Scientist: The target is the HTH-type transcriptional repressor NicR from Antarctobacter heliothermus, or possibly one domain of it: MAAGKNAADSLDAMTLPGLKEVRQSPGYLIRRAHQQATAAYVAELGSGQITGVQFVALVAVAEEGGLSGTVVADRIGYDKMTTSHVLRRLERKALIERRTSLTDRRETLIFATPAGREIVAEVNERLGAVSEKLFRGLDPVEATTLLTILSKMETLARRG

The starting design is a 64-residue minibinder: SGFFLRIIFKSIKKEAKEKDDPEKGLKKMRQVWEVAPKDPENEKVFEEYYKEMKKEYEKKKKKK

The predicted pose of the binder on its target:
């Protein structure tokens, strides 16, 4: 009886991985890297006026005015719900404005305001320092390899 | 845009200057270029920094 095998003993021997194993998973590590990128941004820009996602959206509409919310979402690589929330926050801060389309009155077109363009310039001046903080501790080859791999993953995601 | 590659090459340049070792700087720049995304903007950045580091290497060689 004590030497016998049964399903309960086999299941016990195949217990789920612990936190140590989970923390080594690609999904966990990617999430932690994202958190570190966010922390680098906050450290350089403080409790500043906008978040990193808000910055990306603001750059998109400052670069080309008259985009719809759907086009903005596609350009910045975020879902429609996240993009809608981000654009609402930017509008409340008077960094963007909306205008009704001349060709489709149900369509709203998005433009950066002068205040929005000033924020883009201010954040852009500090992006170098943000990047240096993010890559701290990596040697140059490691940092470059990371960029190459991430760029490849992004390219594959857009095609697939 | 080559923006991030420029940041990386600036780091190599700074370390090479601090250690007075432009030869190692050249080697690190070549190693980085081997793994970097190959596009015209990145290539311009590599050529700019590599040329500058090569001038520093040649200056040091002349002092001997």
């Amino acid at each position: 009886m004590a030497a016998g095998k049964n399903a309960a003993d086999s299941l016990d021997a195949m217990t789920l991985p612990g936190l140590k194993e989970v923390r080594q998973s690609p999904g966990y590590l990617i999430r932690r890297a994202h958190q570190q990128a966010t922390a680098a941004y906050v450290a350089e820009l403080g409790s500043g006026q906008i978040t990193g996602v808000q910055f990306v959206a603001l750059v998109a509409v400052a670069e080309e005015g008259g985009l719809s919310g759907t086009v903005v979402a596609d350009r910045i690589g975020y879902d429609k719900m996240t993009t809608s929330h981000v654009l609402r926050r930017l509008e409340r801060k008077a960094l963007i404005e909306r205008r009704t389309s001349l060709t489709d009155r149900r369509e709203t077109l998005i433009f950066a305001t002068p205040a929005g363009r000033e924020i883009v310039a201010e954040v852009n001046e500090r992006l170098g320092a943000v990047s240096e903080k993010l890559f701290r501790g990596l040697d140059p080859v490691e940092a470059t390899t990371l960029l190459t791999i991430l760029s490849k993953m992004e390219t594959l995601a857009r095609r697939g | 845009s080559g923006f991030f590659l420029r940041i990386i090459f600036k780091s190599i340049k700074k370390e090479a200057k601090e250690k007075d070792d432009p030869e190692k700087g050249l080697k690190k720049m070549r190693q980085v270029w081997e793994v970097a995304p190959k596009d015209p903007e990145n290539e311009k950045v590599f050529e700019e920094y590599y040329k500058e580091m090569k001038k520093e290497y040649e200056k040091k060689k002349k002092k001997k």

Where does it sit?

Colleague: On a mostly helical surface from target L127 to S151; every residue we number above 100 is the target's. In binder helix 1, F3, F4 and I7 meet L127, S131 and G128 respectively, while I8 and I12 gather around P140. V32 and V35 in helix 2 lie against T144, and loop residue P37 rests on T148. All structures and outcomes here are predictions, untested by experiment.

Scientist: Take L5V, I7L and V35S. L5 grazes T144, I7 contacts G128, and V35 touches T144 while its backbone hydrogen-bonds to T148. Does this candidate hold on as well as before?

Colleague: No, it is predicted to hold on less well, so the start remains our baseline. No reliable pose emerges to explain why.

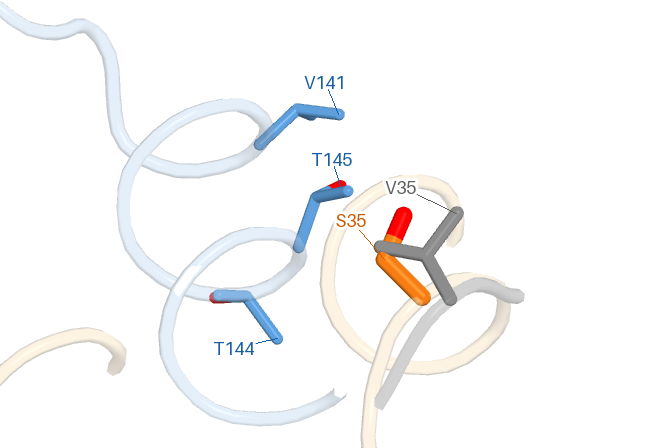
V35S, with the old side chain gray, the new one orange, and target V141, T144 and T145 blue. Dashes in these pictures mark polar contacts in a single prediction; the text counts only contacts that most of the models share.

Scientist: Are F4Y, L5Y and P37Y expected to increase affinity? The originals meet S131, T144 and T148 respectively.

Colleague: No real change is expected, and the baseline stays. Y4 keeps S131, Y5 lies against T144, Y37 reaches S151, and both Y5 and the Y37 backbone hydrogen-bond to T148. Extra contacts need not add up to a gain.

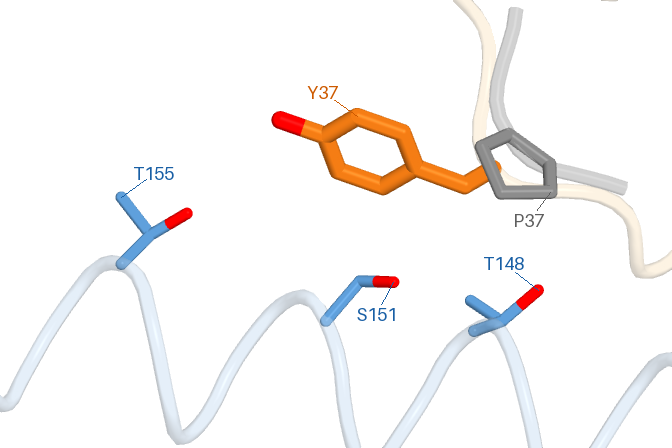
P37Y beside target T148, S151 and T155.

Scientist: What would you anticipate from P37L alone, replacing the proline on T148?

Colleague: A predicted improvement, making this the baseline. The L37 backbone hydrogen-bonds to T148, and V35 gains V141. Removing proline's ring frees a backbone NH and may let the loop settle better, although tyrosine brings no net gain alongside its companion mutations.

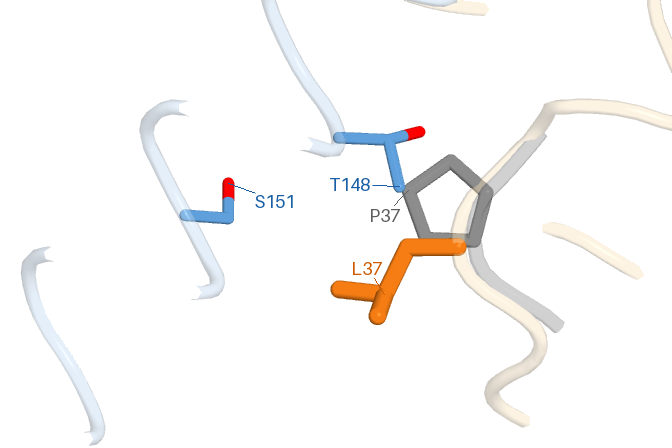
P37L beside target T148 and S151.

Scientist: With I7V, K14R and E15D in helix 1, does it hold on as well? I7 touches G128; the others have no lasting contact.

Colleague: Yes, even better in the prediction, and all three carry forward. R14 forms a salt bridge with E132, V7 only brushes G128 and E132, and D15 stays free. Elsewhere, F3 gains G128 and binder K28 pairs with D139. Matching those acidic residues plausibly helps, but no mutation is isolated.

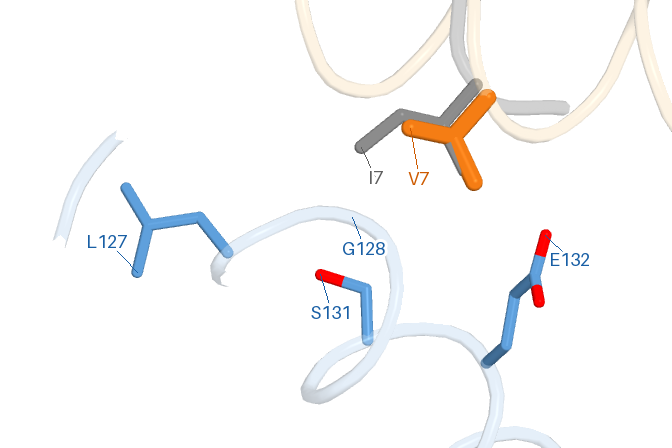
I7V among target L127, G128, S131 and E132.

Scientist: Loop residue A36 skims T144 and T148. Is A36V expected to increase affinity?

Colleague: No, a decrease is expected, so alanine stays. V36 presses on T144, while F3 loses G128. The branched side chain may nudge the binder out of position.

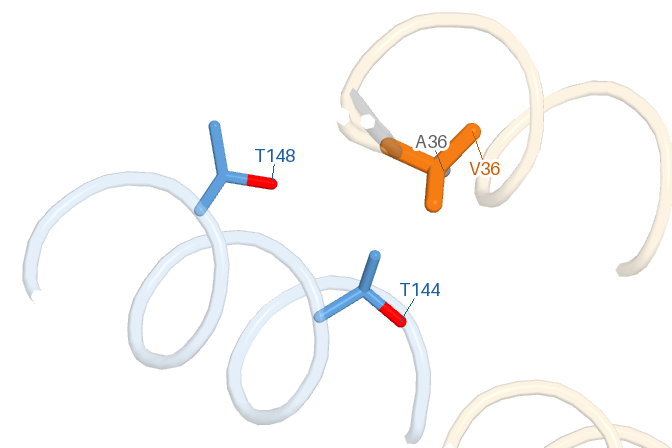
A36V beside target T144 and T148.

Scientist: What would you anticipate from S11M, I12V and P40E? S11 grazes P140, I12 rests on it, and P40 in helix 3 has no steady contact.

Colleague: Better computed binding, so these join the baseline. M11 lies against E132, V12 keeps P140, E40 stays free, and I8 gains F135. Fuller nonpolar packing along helix 1 may explain the combined gain.

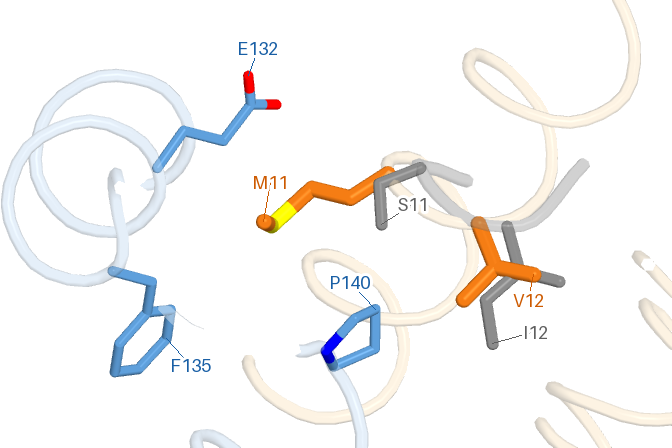
S11M and I12V with target E132, F135 and P140.

Scientist: E48K and E56L in helix 3, plus terminal K64Q, replace residues without stable target contacts. Does the binder hold on as well?

Colleague: Yes, about as well in the prediction. The replacements don't engage the target either, and the baseline stands.

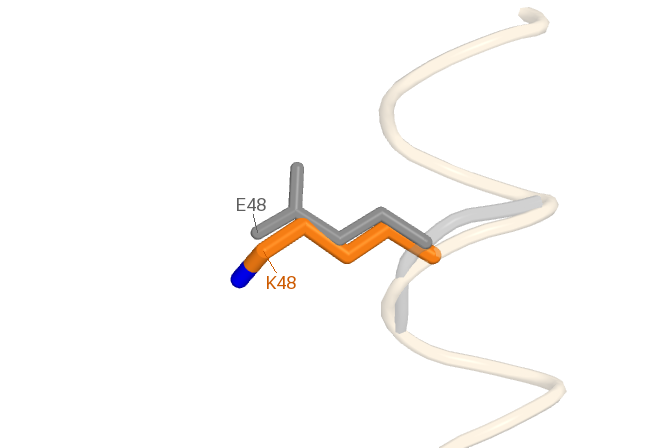
E48K, with no target residue close enough to draw.

Scientist: Is V35N expected to increase affinity? V35 sits against V141 and T144, with its backbone bonded to T148.

Colleague: No, a large decrease is expected, so valine stays. N35 keeps the backbone bond but loses both packing contacts. K28 also leaves P140, though V7 gains S131. A polar amide probably suits the methyl groups of V141 and T144 poorly.

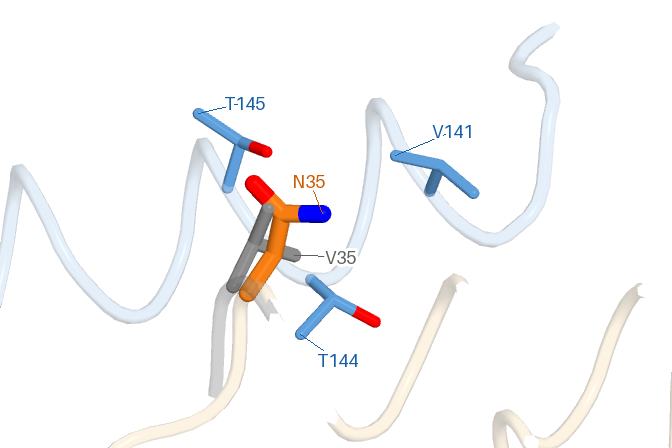
V35N beside target V141, T144 and T145.

Scientist: What about F3Y, L37P and E43K? F3 covers L127 and G128, L37 now only brushes T148 and S151, and E43 in helix 3 has no steady partner.

Colleague: A predicted decline, so none is kept. Y3 retains L127 and hydrogen-bonds to the backbones of N124 and G128, P37 rests on T148, and K43 stays free. Restoring proline may undo the earlier gain, though the effects aren't separable.

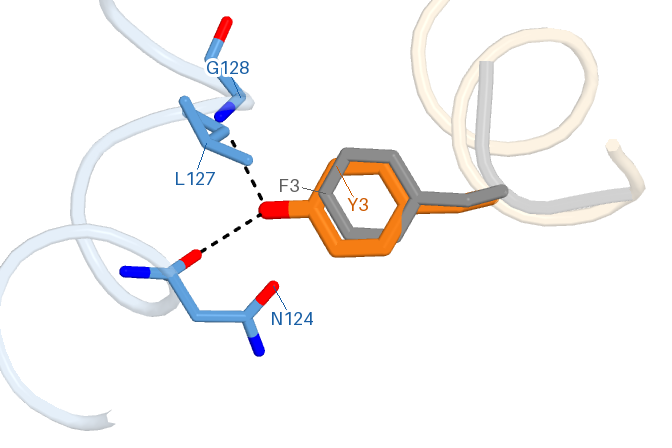
F3Y beside target N124, L127 and G128.

Scientist: Does a candidate with K28V, V35Y and L37A hold on as well? K28 in helix 2 pairs with D139 and touches P140, V35 covers V141 and T144, and L37 skims T148 and S151.

Colleague: No, its predicted hold is far weaker, and the baseline stays. V28 keeps P140 without the salt bridge, and Y35 keeps V141 without T144. Those losses probably outweigh backbone bonds from Y35 and A37 to T148, and a new contact between F4 and L147.

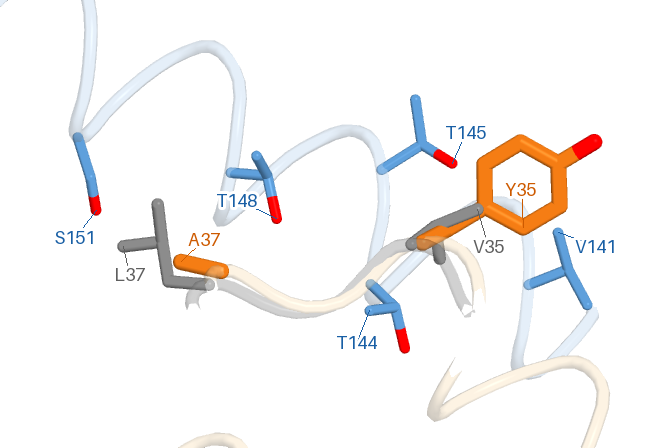
V35Y and L37A with target V141, T144, T148 and S151.

Scientist: Are K24A and E34D in helix 2, with K54E in helix 3, expected to increase affinity? None of the originals contacts the target consistently.

Colleague: No, essentially no change is expected, and they aren't kept. The new residues also stay out of the interface.

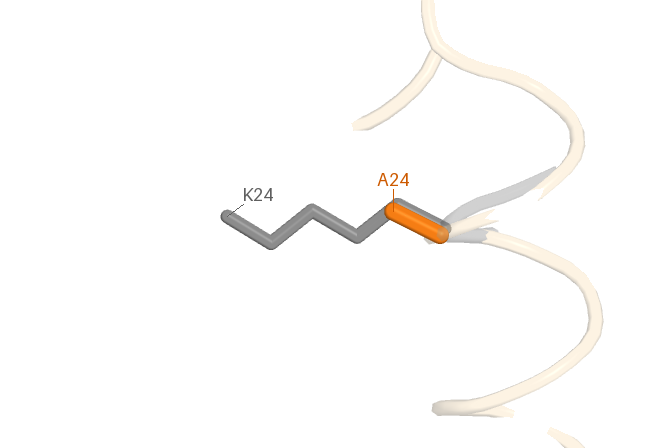
K24A, with no target residue near enough to show.

Scientist: What would you anticipate from F3Y, F4W and R14Q? F3 touches L127 and G128, F4 meets S131, and R14 pairs with E132.

Colleague: A steep predicted decline, leaving the baseline unchanged. Y3 and W4 both contact L127, and W4 keeps S131, but the salt bridge disappears and I8 loses F135. Lost charge pairing and added bulk could both contribute.

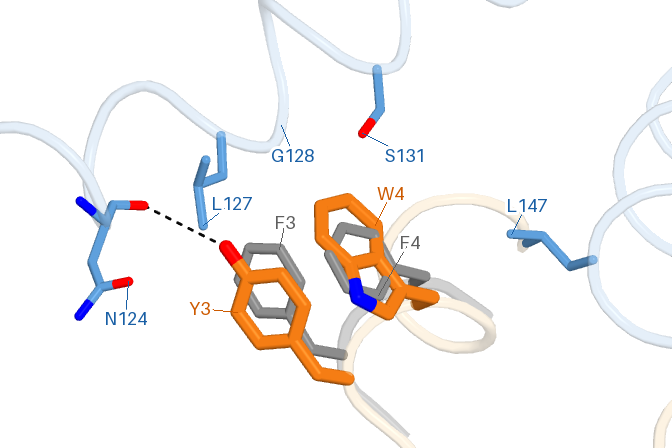
F3Y and F4W with target N124, L127, G128, S131 and L147.

Scientist: With F3L, E41D and K64Q, does it hold on as well? F3 lies on L127 and G128; E41 in helix 3 and K64 lack steady contacts.

Colleague: Yes, and better by prediction, so this becomes the baseline. L3 keeps only L127, V7 takes over E132 from M11, and D41 and Q64 remain free. The smaller leucine may let helix 1 settle differently, but it isn't tested alone.

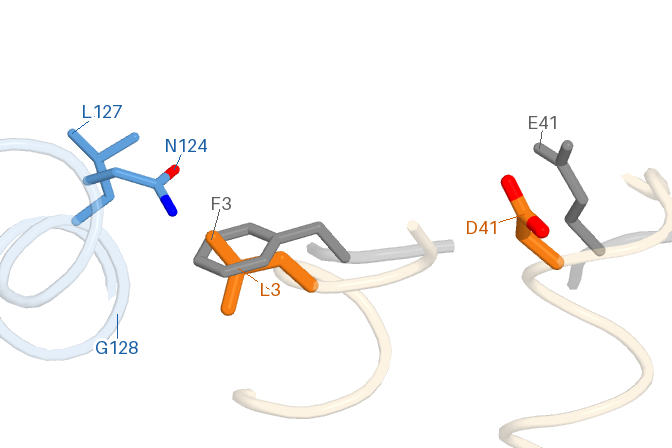
F3L and E41D, with target N124, L127 and G128 shown.

Scientist: Q31 in helix 2 just grazes V141. Is Q31F expected to increase affinity?

Colleague: No, a large decrease is expected, so glutamine stays. F31 also just grazes V141, and the contacts don't explain the loss.

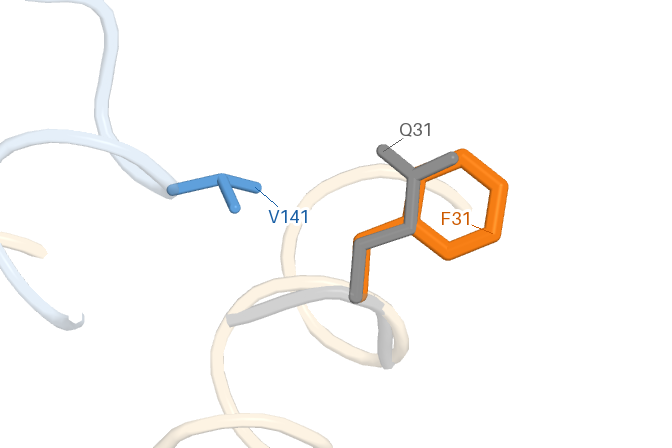
Q31F beside target V141.

Scientist: What would you anticipate from L3S, Q31N and A36F? L3 rests on L127, Q31 brushes V141, and A36 skims T144 and T148.

Colleague: A sharp predicted decline, so none carries forward. There is no trustworthy pose. Lost nonpolar contact at position 3 or crowding at 36 is plausible, but both are guesses.

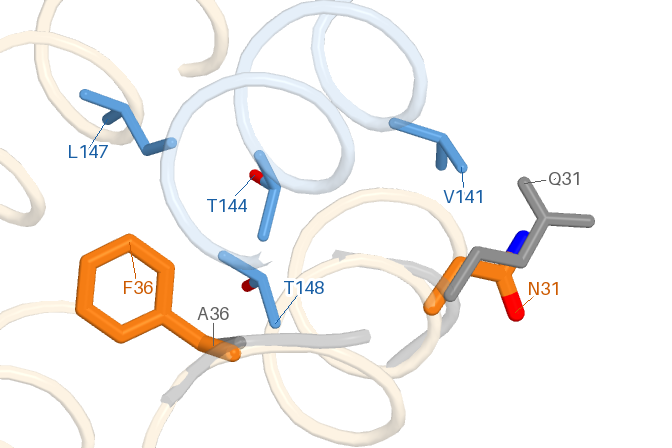
A36F and Q31N with target V141, T144, L147 and T148.

Scientist: Does it hold on as well with F4Y, L37D and E47K? F4 meets S131, the L37 backbone bonds to T148, and E47 in helix 3 has no regular partner.

Colleague: Yes, about as well in the prediction, and the baseline stands. Y4 keeps S131, D37 rests on T148 without that bond, and K47 stays free. The bond from position 37 therefore seems dispensable.

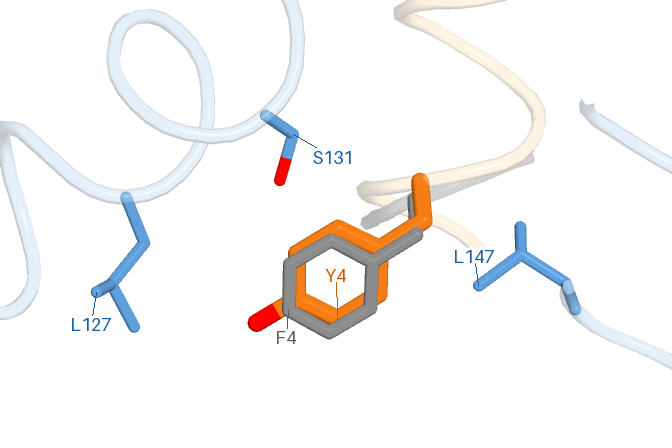
F4Y beside target L127, S131 and L147.

Scientist: Which design comes out best overall?

Colleague: The one carrying F3L, I7V, S11M, I12V, K14R, E15D, L37 in place of proline, P40E, E41D and K64Q. It has a confidently modelled interface and is predicted to bind far better than the start: SGLFLRVIFKMVKRDAKEKDDPEKGLKKMRQVWEVALKDEDNEKVFEEYYKEMKKEYEKKKKKQ

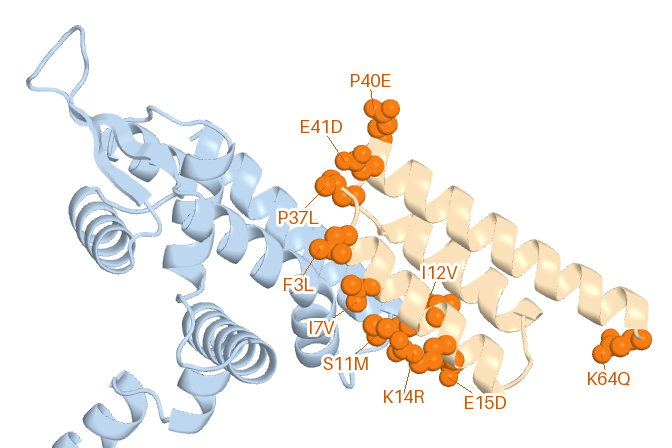
The final complex, with the target pale blue, the binder pale orange, and side chains that differ from the start as orange spheres.

Scientist: So what does this target want from a binder?

Colleague: The predictions favor a nonpolar face on two helices. Helix 1 puts L3 on L127, F4 on S131, V7 across G128, S131 and E132, M11 on F135, and V12 on P140, while I8 spans F135, P140, A143 and T144. Helix 2 sets compact V32 and V35 against V141 and T144, with the V35 backbone bonded to T148. Positive side chains at 14 and 28 complement E132 and D139, and the loop does well with alanine at 36 and leucine rather than proline at 37.

The clearest things to avoid are polar asparagine at 35, a bulkier residue at 36, and phenylalanine at 31. Candidates that remove either salt bridge also fare much worse, though they carry other mutations. Candidates altered only outside the interface show little predicted change.